# Shaping a nanobody against the helices of the NETI protein

A lysine, with its long hydrocarbon stem and charged tip, sits between an aromatic patch and a run of acidic residues on the NETI protein from Bacillales. This helical surface is the target for a nanobody. All structures and outcomes here come from computation, so they describe predicted interfaces rather than measured affinities.

Target sequence: MASYEEFLEEKSKIDELVEKGYRIGKVEENLSGAFVDFERPNEKKQSEKKQLHILNPDTRKYFSNLLIAQQKNK

Starting nanobody: DVQLVESGGGLVQPGGSLRLSCAASGFTISSYDMSWFRQAPGKEREFIGAIFIGIGYTYYADSEKGRFTISRDNSKNTLYLQMNSLRPEDTAVYYCAARDSRYSGWSVEYDYWGQGTLVTVSS

Numbering runs sequentially along each chain, without an antibody scheme. The lysine is target Lys11. At the start, the binder's CDR2 loop covers target Tyr4, Phe7 and Tyr62, while CDR3 lies along the stretch from Met1 to Glu9. Each design is made from, and compared with, the best design so far.

## The aromatic patch around target Tyr4 and Phe7

The first design changes binder Phe52 to Tyr, at a ring that rests against target Tyr4, Phe7, Leu8 and Lys11. Predicted binding is far weaker, and no reliable pose emerges. The only addition is a hydroxyl, which may lack room or a hydrogen-bond partner in this greasy spot.

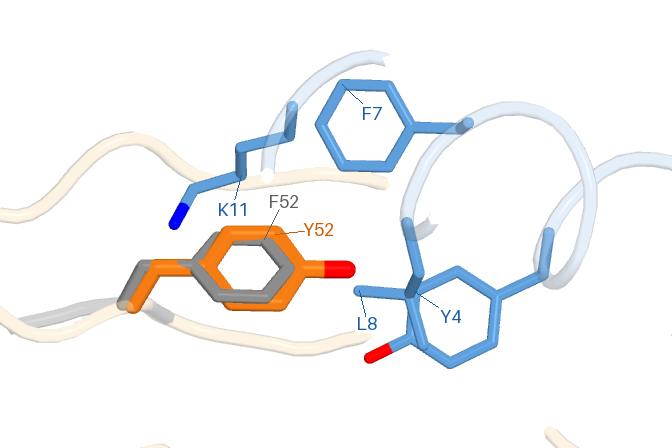
Phe52 to Tyr is overlaid on the earlier pose, with the old side chain gray, the new one orange, and target Tyr4, Phe7, Leu8 and Lys11 blue. Here and below, any dashes link polar atoms that lie close in one sampled model; the text follows the consensus of the predictions, so the two can differ.

Next come binder Tyr59 to Glu and Tyr110 to Gly. Tyr59 lies against target Tyr4, Phe7 and Asp58, and Tyr110 hydrogen-bonds to Tyr4. The pair scores far below the start and has no dependable placement. A carboxylate near Asp58 could be repelled, though either mutation might be responsible.

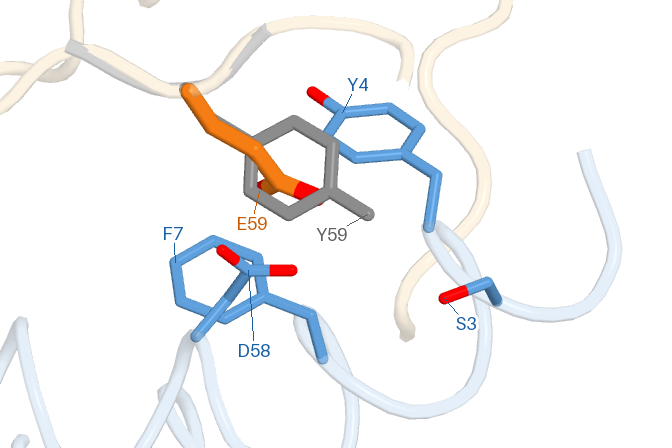
Tyr59 to Glu is overlaid on the earlier pose beside target Tyr4, Phe7 and Asp58.

Binder Phe52 to Tyr and Tyr59 to Leu together alter both CDR2 rings that touch target Tyr4. The predicted loss is large, with the pose unresolved. Since Tyr52 does similar damage alone, this says little about leucine.

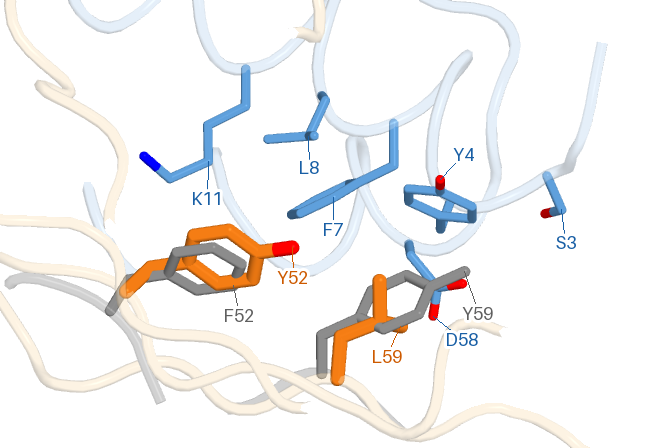
Phe52 to Tyr and Tyr59 to Leu appear with target Tyr4, Phe7, Leu8, Lys11 and Asp58.

Binder Tyr59 to Trp enlarges the ring beside target Tyr4, Phe7 and Asp58, while Tyr110 to Thr shortens a hydrogen-bond partner of Tyr4. This is predicted to weaken binding sharply, so the start remains the best design so far. No convincing complex forms, perhaps because the indole is too bulky or threonine too short.

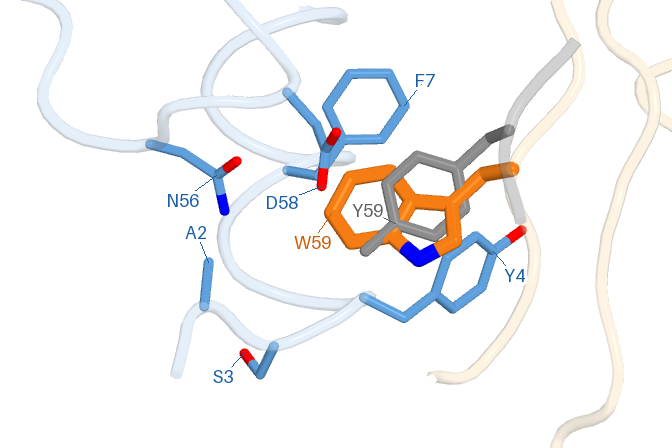
Tyr59 to Trp is shown near target Tyr4, Phe7, Asn56 and Asp58.

## The polar surface around target Ser12 and Asp15

Another design combines binder Ile53 to Trp with Trp106 to Tyr. Ile53 has no lasting contact, and Trp106 leans on target Leu8 and Glu9. The result is a large predicted gain, and both mutations are carried forward.

The pose shifts. Trp53 lies against target Asp15 and hydrogen-bonds to it, while Tyr106 meets Ser12 and Lys13 and hydrogen-bonds to Glu16. Binder Asp33 gains a salt bridge to target Lys11, though it also nears the like-charged Asp15, and Phe52 trades Tyr4 and Leu8 for Tyr62. Hydrogen-bond donors plausibly suit this acidic stretch, but neither mutation can be credited alone.

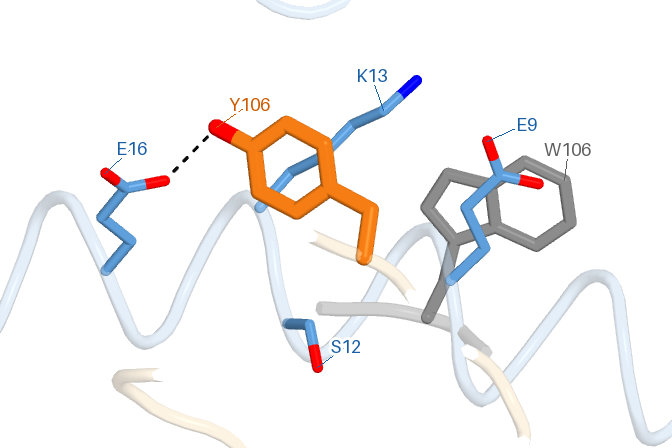
Trp106 to Tyr appears with target Glu9, Ser12, Lys13 and Glu16, the old binder overlaid on the new pose.

Binder Ser101 to Glu replaces a small residue that now hydrogen-bonds to target Lys11, Ser12 and Asp15. The design scores far below the best so far. Glu101 forms a salt bridge with Lys11 but sits close to Asp15, and binder Arg102 loses its bridge to Glu19. Repulsion and lost hydrogen bonds probably outweigh the new ion pair.

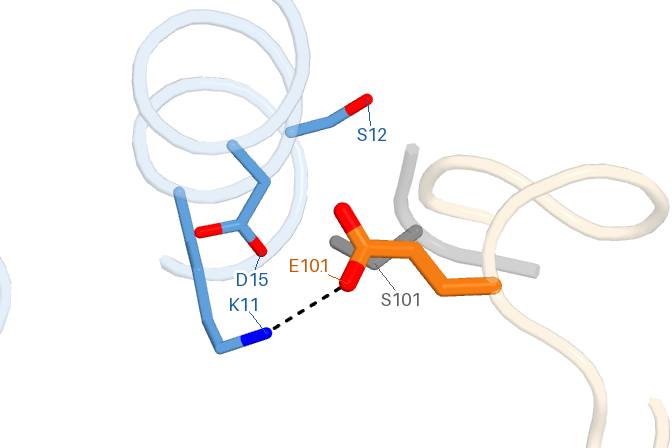
Ser101 to Glu is shown with target Lys11, Ser12 and Asp15.

Binder Asp100 to Pro changes a residue with no regular partner, and Tyr106 to Gly removes the ring on target Ser12, Lys13 and Glu16. Predicted binding is weaker. Pro100 makes no lasting contact, Gly106 only grazes Glu5, and the nanobody shifts, losing its Asp33 bridge to Lys11. Stiffening one point of CDR3 while loosening another may reshape the loop.

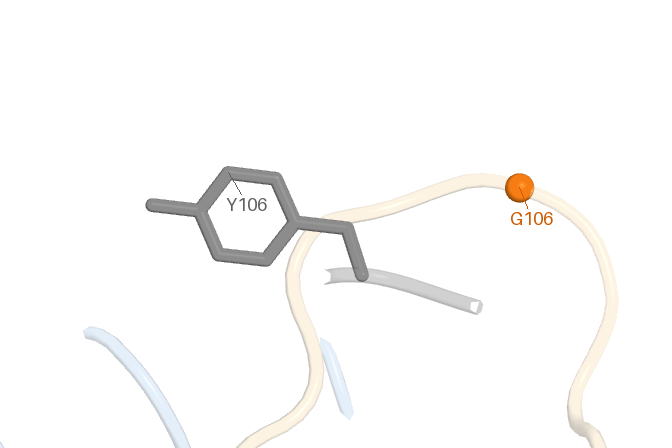
Tyr106 to Gly is shown with the old binder overlaid on the new pose and no target residue near enough to draw.

## CDR2 and the surface around target Tyr62

Binder Phe52 to Glu puts a charge where the ring touches target Phe7, Lys11 and Tyr62. The variant is predicted to bind far more weakly, and its position is uncertain. Burying a carboxylate between aromatic rings likely costs more than the nearby lysine can repay.

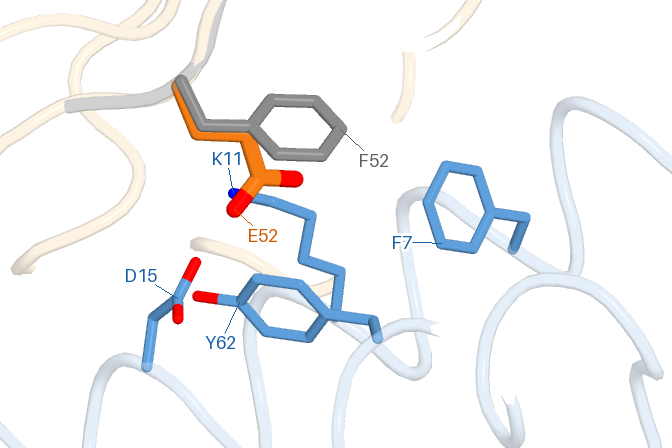
Phe52 to Glu is overlaid on the earlier pose among target Phe7, Lys11, Asp15 and Tyr62.

Binder Phe52 to Val offers the same neighbors a smaller hydrophobic group. A large predicted loss follows. Valine still reaches Phe7, Lys11 and Tyr62, but hydrogen bonds from binder Tyr59 to target Asp58 and from Ser101 to Ser12 disappear. The full ring may set the spacing that surrounding contacts need.

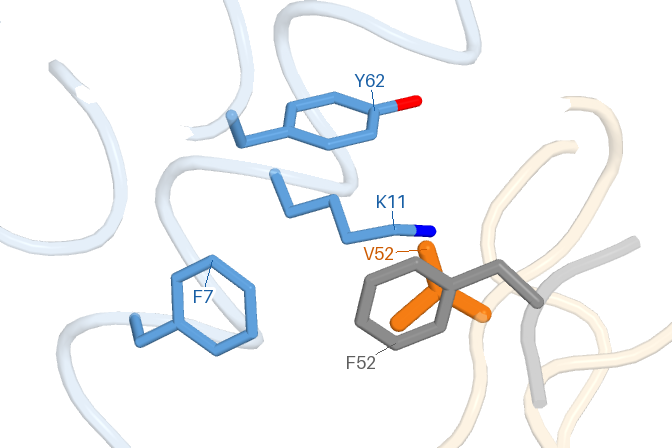
Phe52 to Val appears among target Phe7, Lys11 and Tyr62.

The next mutations are binder Tyr59 to His and Arg102 to Tyr. Tyr59 contacts target Tyr4 and Phe7 and hydrogen-bonds to Asp58, while Arg102 touches Asp15 and pairs with Glu19. The design scores far below the best so far and yields no trustworthy pose. Disturbing polar contacts at both ends of the site could explain this, though the effects cannot be separated.

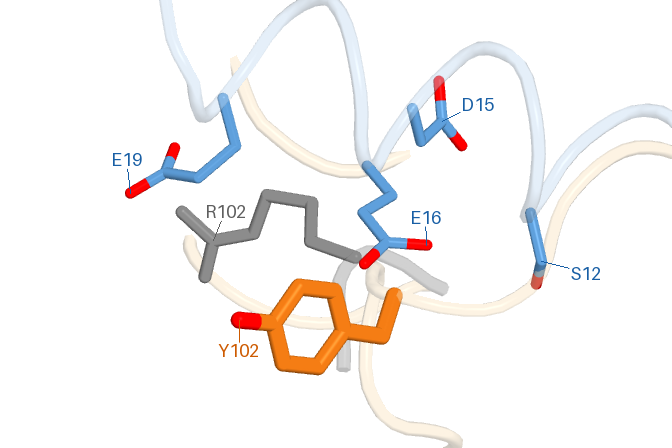
Arg102 to Tyr is overlaid on the earlier pose near target Ser12, Asp15, Glu16 and Glu19.

Binder Tyr57 to Ile is paired with Tyr106 to Gly. Tyr57 touches target Asn65 and hydrogen-bonds to its backbone, while Tyr106 contacts Ser12, Lys13 and Glu16. Predicted binding is stronger, and this becomes the best design so far.

Ile57 nestles against target Tyr62 and Asn65, Gly106 has no stable contact, and binder Trp53 extends to Val18. A compact hydrophobic residue may fit well beside Tyr62, although neither mutation is tested alone. Gly106 appears in both a predicted loss and a predicted gain, so the accompanying mutation seems to matter.

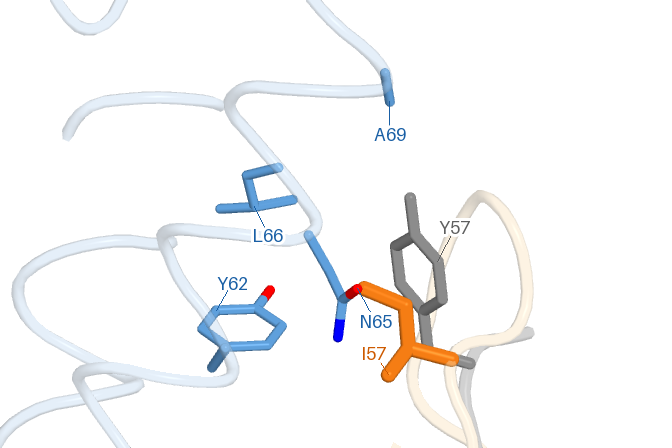
Tyr57 to Ile is shown with target Tyr62, Asn65, Leu66 and Ala69.

On this background, binder Phe52 to Thr swaps the ring against target Phe7, Lys11 and Tyr62 for a small polar group. The mutation is predicted to weaken binding. Threonine retains only Lys11, which suggests that the aromatic contacts are missed.

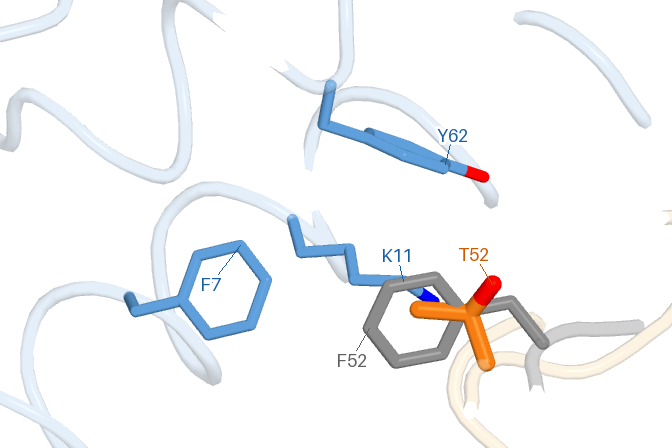
Phe52 to Thr appears beside target Phe7, Lys11 and Tyr62.

## The charged helix from target Glu5 to Glu19

Binder Asp33 to Tyr removes the salt-bridge partner of target Lys11, and Tyr110 to Trp replaces a residue hydrogen-bonded to Tyr4. Predicted binding is much weaker, with no well-defined complex. Lost charge pairing and added bulk are both plausible causes.

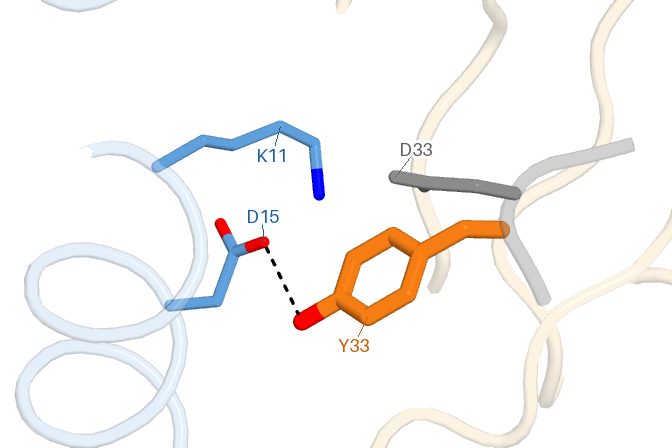
Asp33 to Tyr is shown near target Lys11 and Asp15.

Binder Arg102 to Thr and Tyr103 to Lys move a positive charge along CDR3. Arg102 touches target Asp15 and forms a salt bridge with Glu19, to which Tyr103 hydrogen-bonds. Predicted binding is essentially unchanged, and the pair is not kept. Thr102 still touches both acids while Lys103 takes over the bridge, so one ion pair may simply replace another.

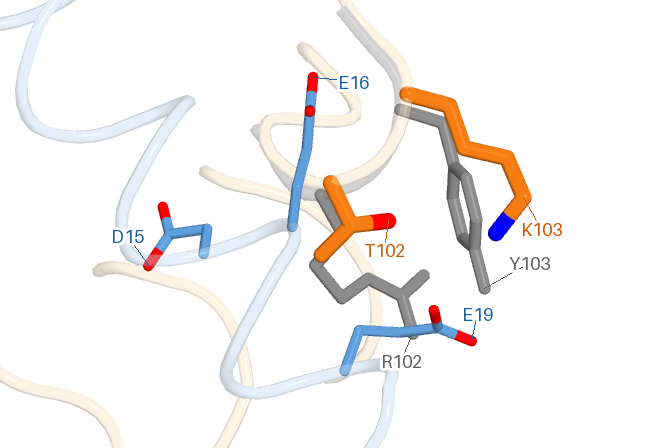
Arg102 to Thr and Tyr103 to Lys appear with target Asp15, Glu16 and Glu19.

Binder Trp53 to Ser and Ser101 to Tyr alter residues that both hydrogen-bond to target Asp15. Trp53 also touches Val18, and Ser101 bonds to Lys11 and Ser12. This design is predicted to bind more weakly. In a shifted pose, Ser53 has no lasting contact, while Tyr101 touches Asp15 and hydrogen-bonds to Glu19. The new ring apparently cannot make up for the lost bonds around Asp15.

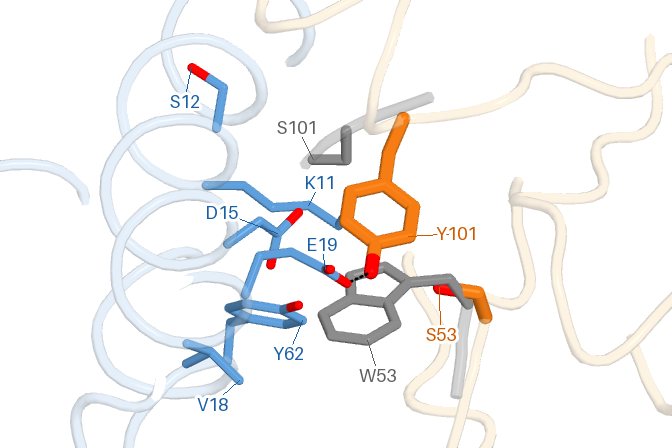
Trp53 to Ser and Ser101 to Tyr are shown with target Lys11, Ser12, Asp15, Val18 and Glu19.

Binder Tyr32 to Ala trims a residue with no consistent target contact, and Val108 to Pro changes one resting on target Glu5, Leu8 and Glu9. The predicted loss is large. Pro108 keeps Glu5 and Leu8, and binder Arg99 ends up near the like-charged Lys11. These modest differences do not clearly explain so large an effect.

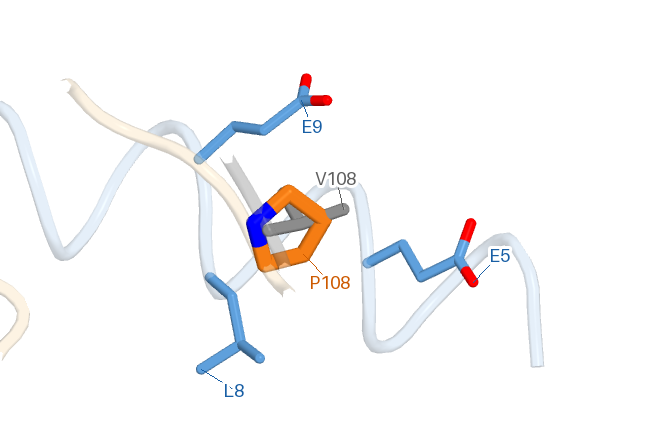
Val108 to Pro appears beside target Glu5, Leu8 and Glu9.

Binder Arg99 to Lys conserves the charge of a residue that touches target Leu8 and hydrogen-bonds to Ser12. It scores below the best design so far. Lysine only brushes Leu8, and binder Ser101 loses its bonds to Ser12. Arginine's broad guanidinium group may help position the loop in a way that charge alone cannot.

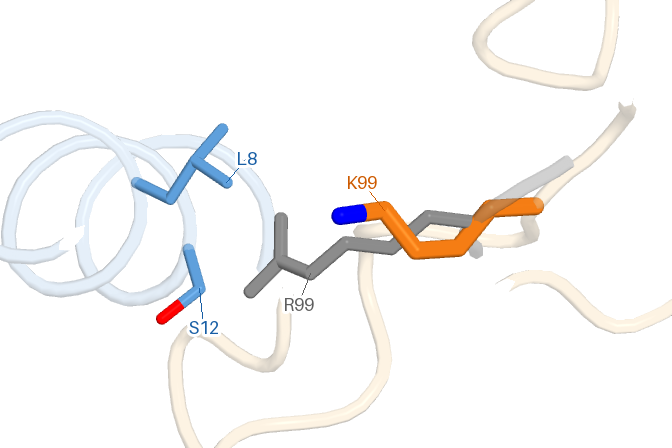
Arg99 to Lys is shown with target Leu8 and Ser12.

Binder Asp100 to Arg reverses the charge of a residue with no persistent target contact. The mutation is predicted to strengthen binding and is kept. Arg100 forms a salt bridge with target Glu19, Trp53 also reaches Glu19, and Ile55 and Ile57 meet Leu66, although Arg99 lets go of Leu8 and Ser12. This single change earns the credit, probably because a long cation suits the acidic surface better than aspartate.

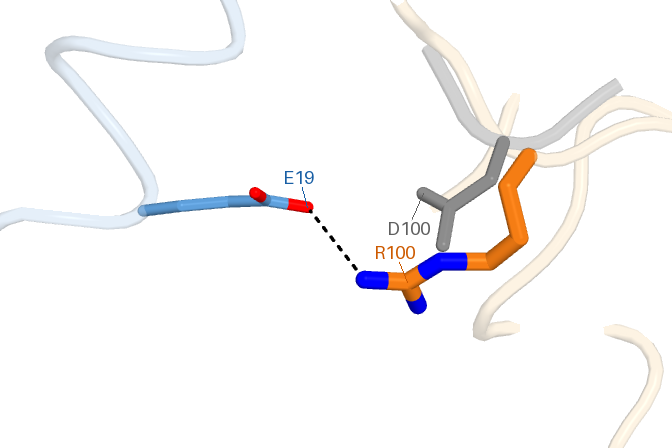
Asp100 to Arg appears beside target Glu19.

## The whole interface

The best design overall carries Ile53 to Trp, Tyr57 to Ile, Asp100 to Arg and Trp106 to Gly. It scores far above the start, and its interface is predicted with confidence.

Final nanobody: DVQLVESGGGLVQPGGSLRLSCAASGFTISSYDMSWFRQAPGKEREFIGAIFWGIGITYYADSEKGRFTISRDNSKNTLYLQMNSLRPEDTAVYYCAARRSRYSGGSVEYDYWGQGTLVTVSS

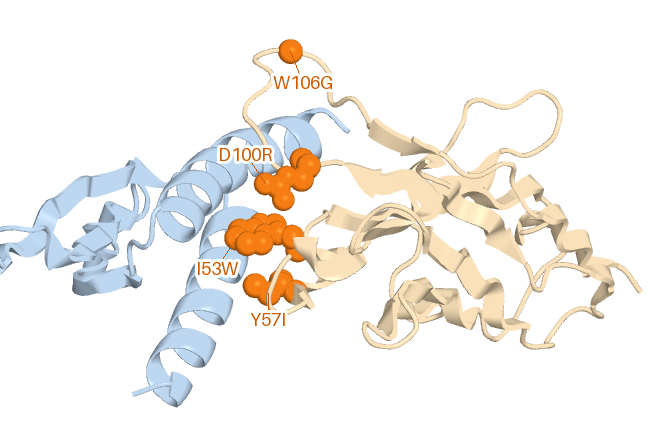
The final complex shows the target in pale blue, the binder in pale orange, and side chains that differ from the start as orange spheres.

The predictions favor a hydrophobic CDR2 over the target's aromatic patch. Binder Phe52, against target Phe7, Lys11 and Tyr62, is the clearest preference, since Tyr, Glu, Val and Thr all score below it. Ile55 and Ile57 extend the coverage to target Leu66. Tyr59 supplies a ring for Tyr4 and Phe7 and a hydrogen bond for Asp58, though its replacements are only tested in pairs.

Along the acidic stretch, the predictions favor hydrogen-bond donors and positive charge: binder Trp53 and a small Ser101 at target Asp15, and Arg100 at Glu19. They also support keeping Arg99 and, less directly, Asp33 opposite target Lys11 and Val108 against Glu5 and Leu8. Binder position 106 can do without a side chain in the final setting. The predictions argue against shrinking the ring at 52 or making it polar, and against adding an acid at 101, where reaching the target's lysine also means facing Asp15.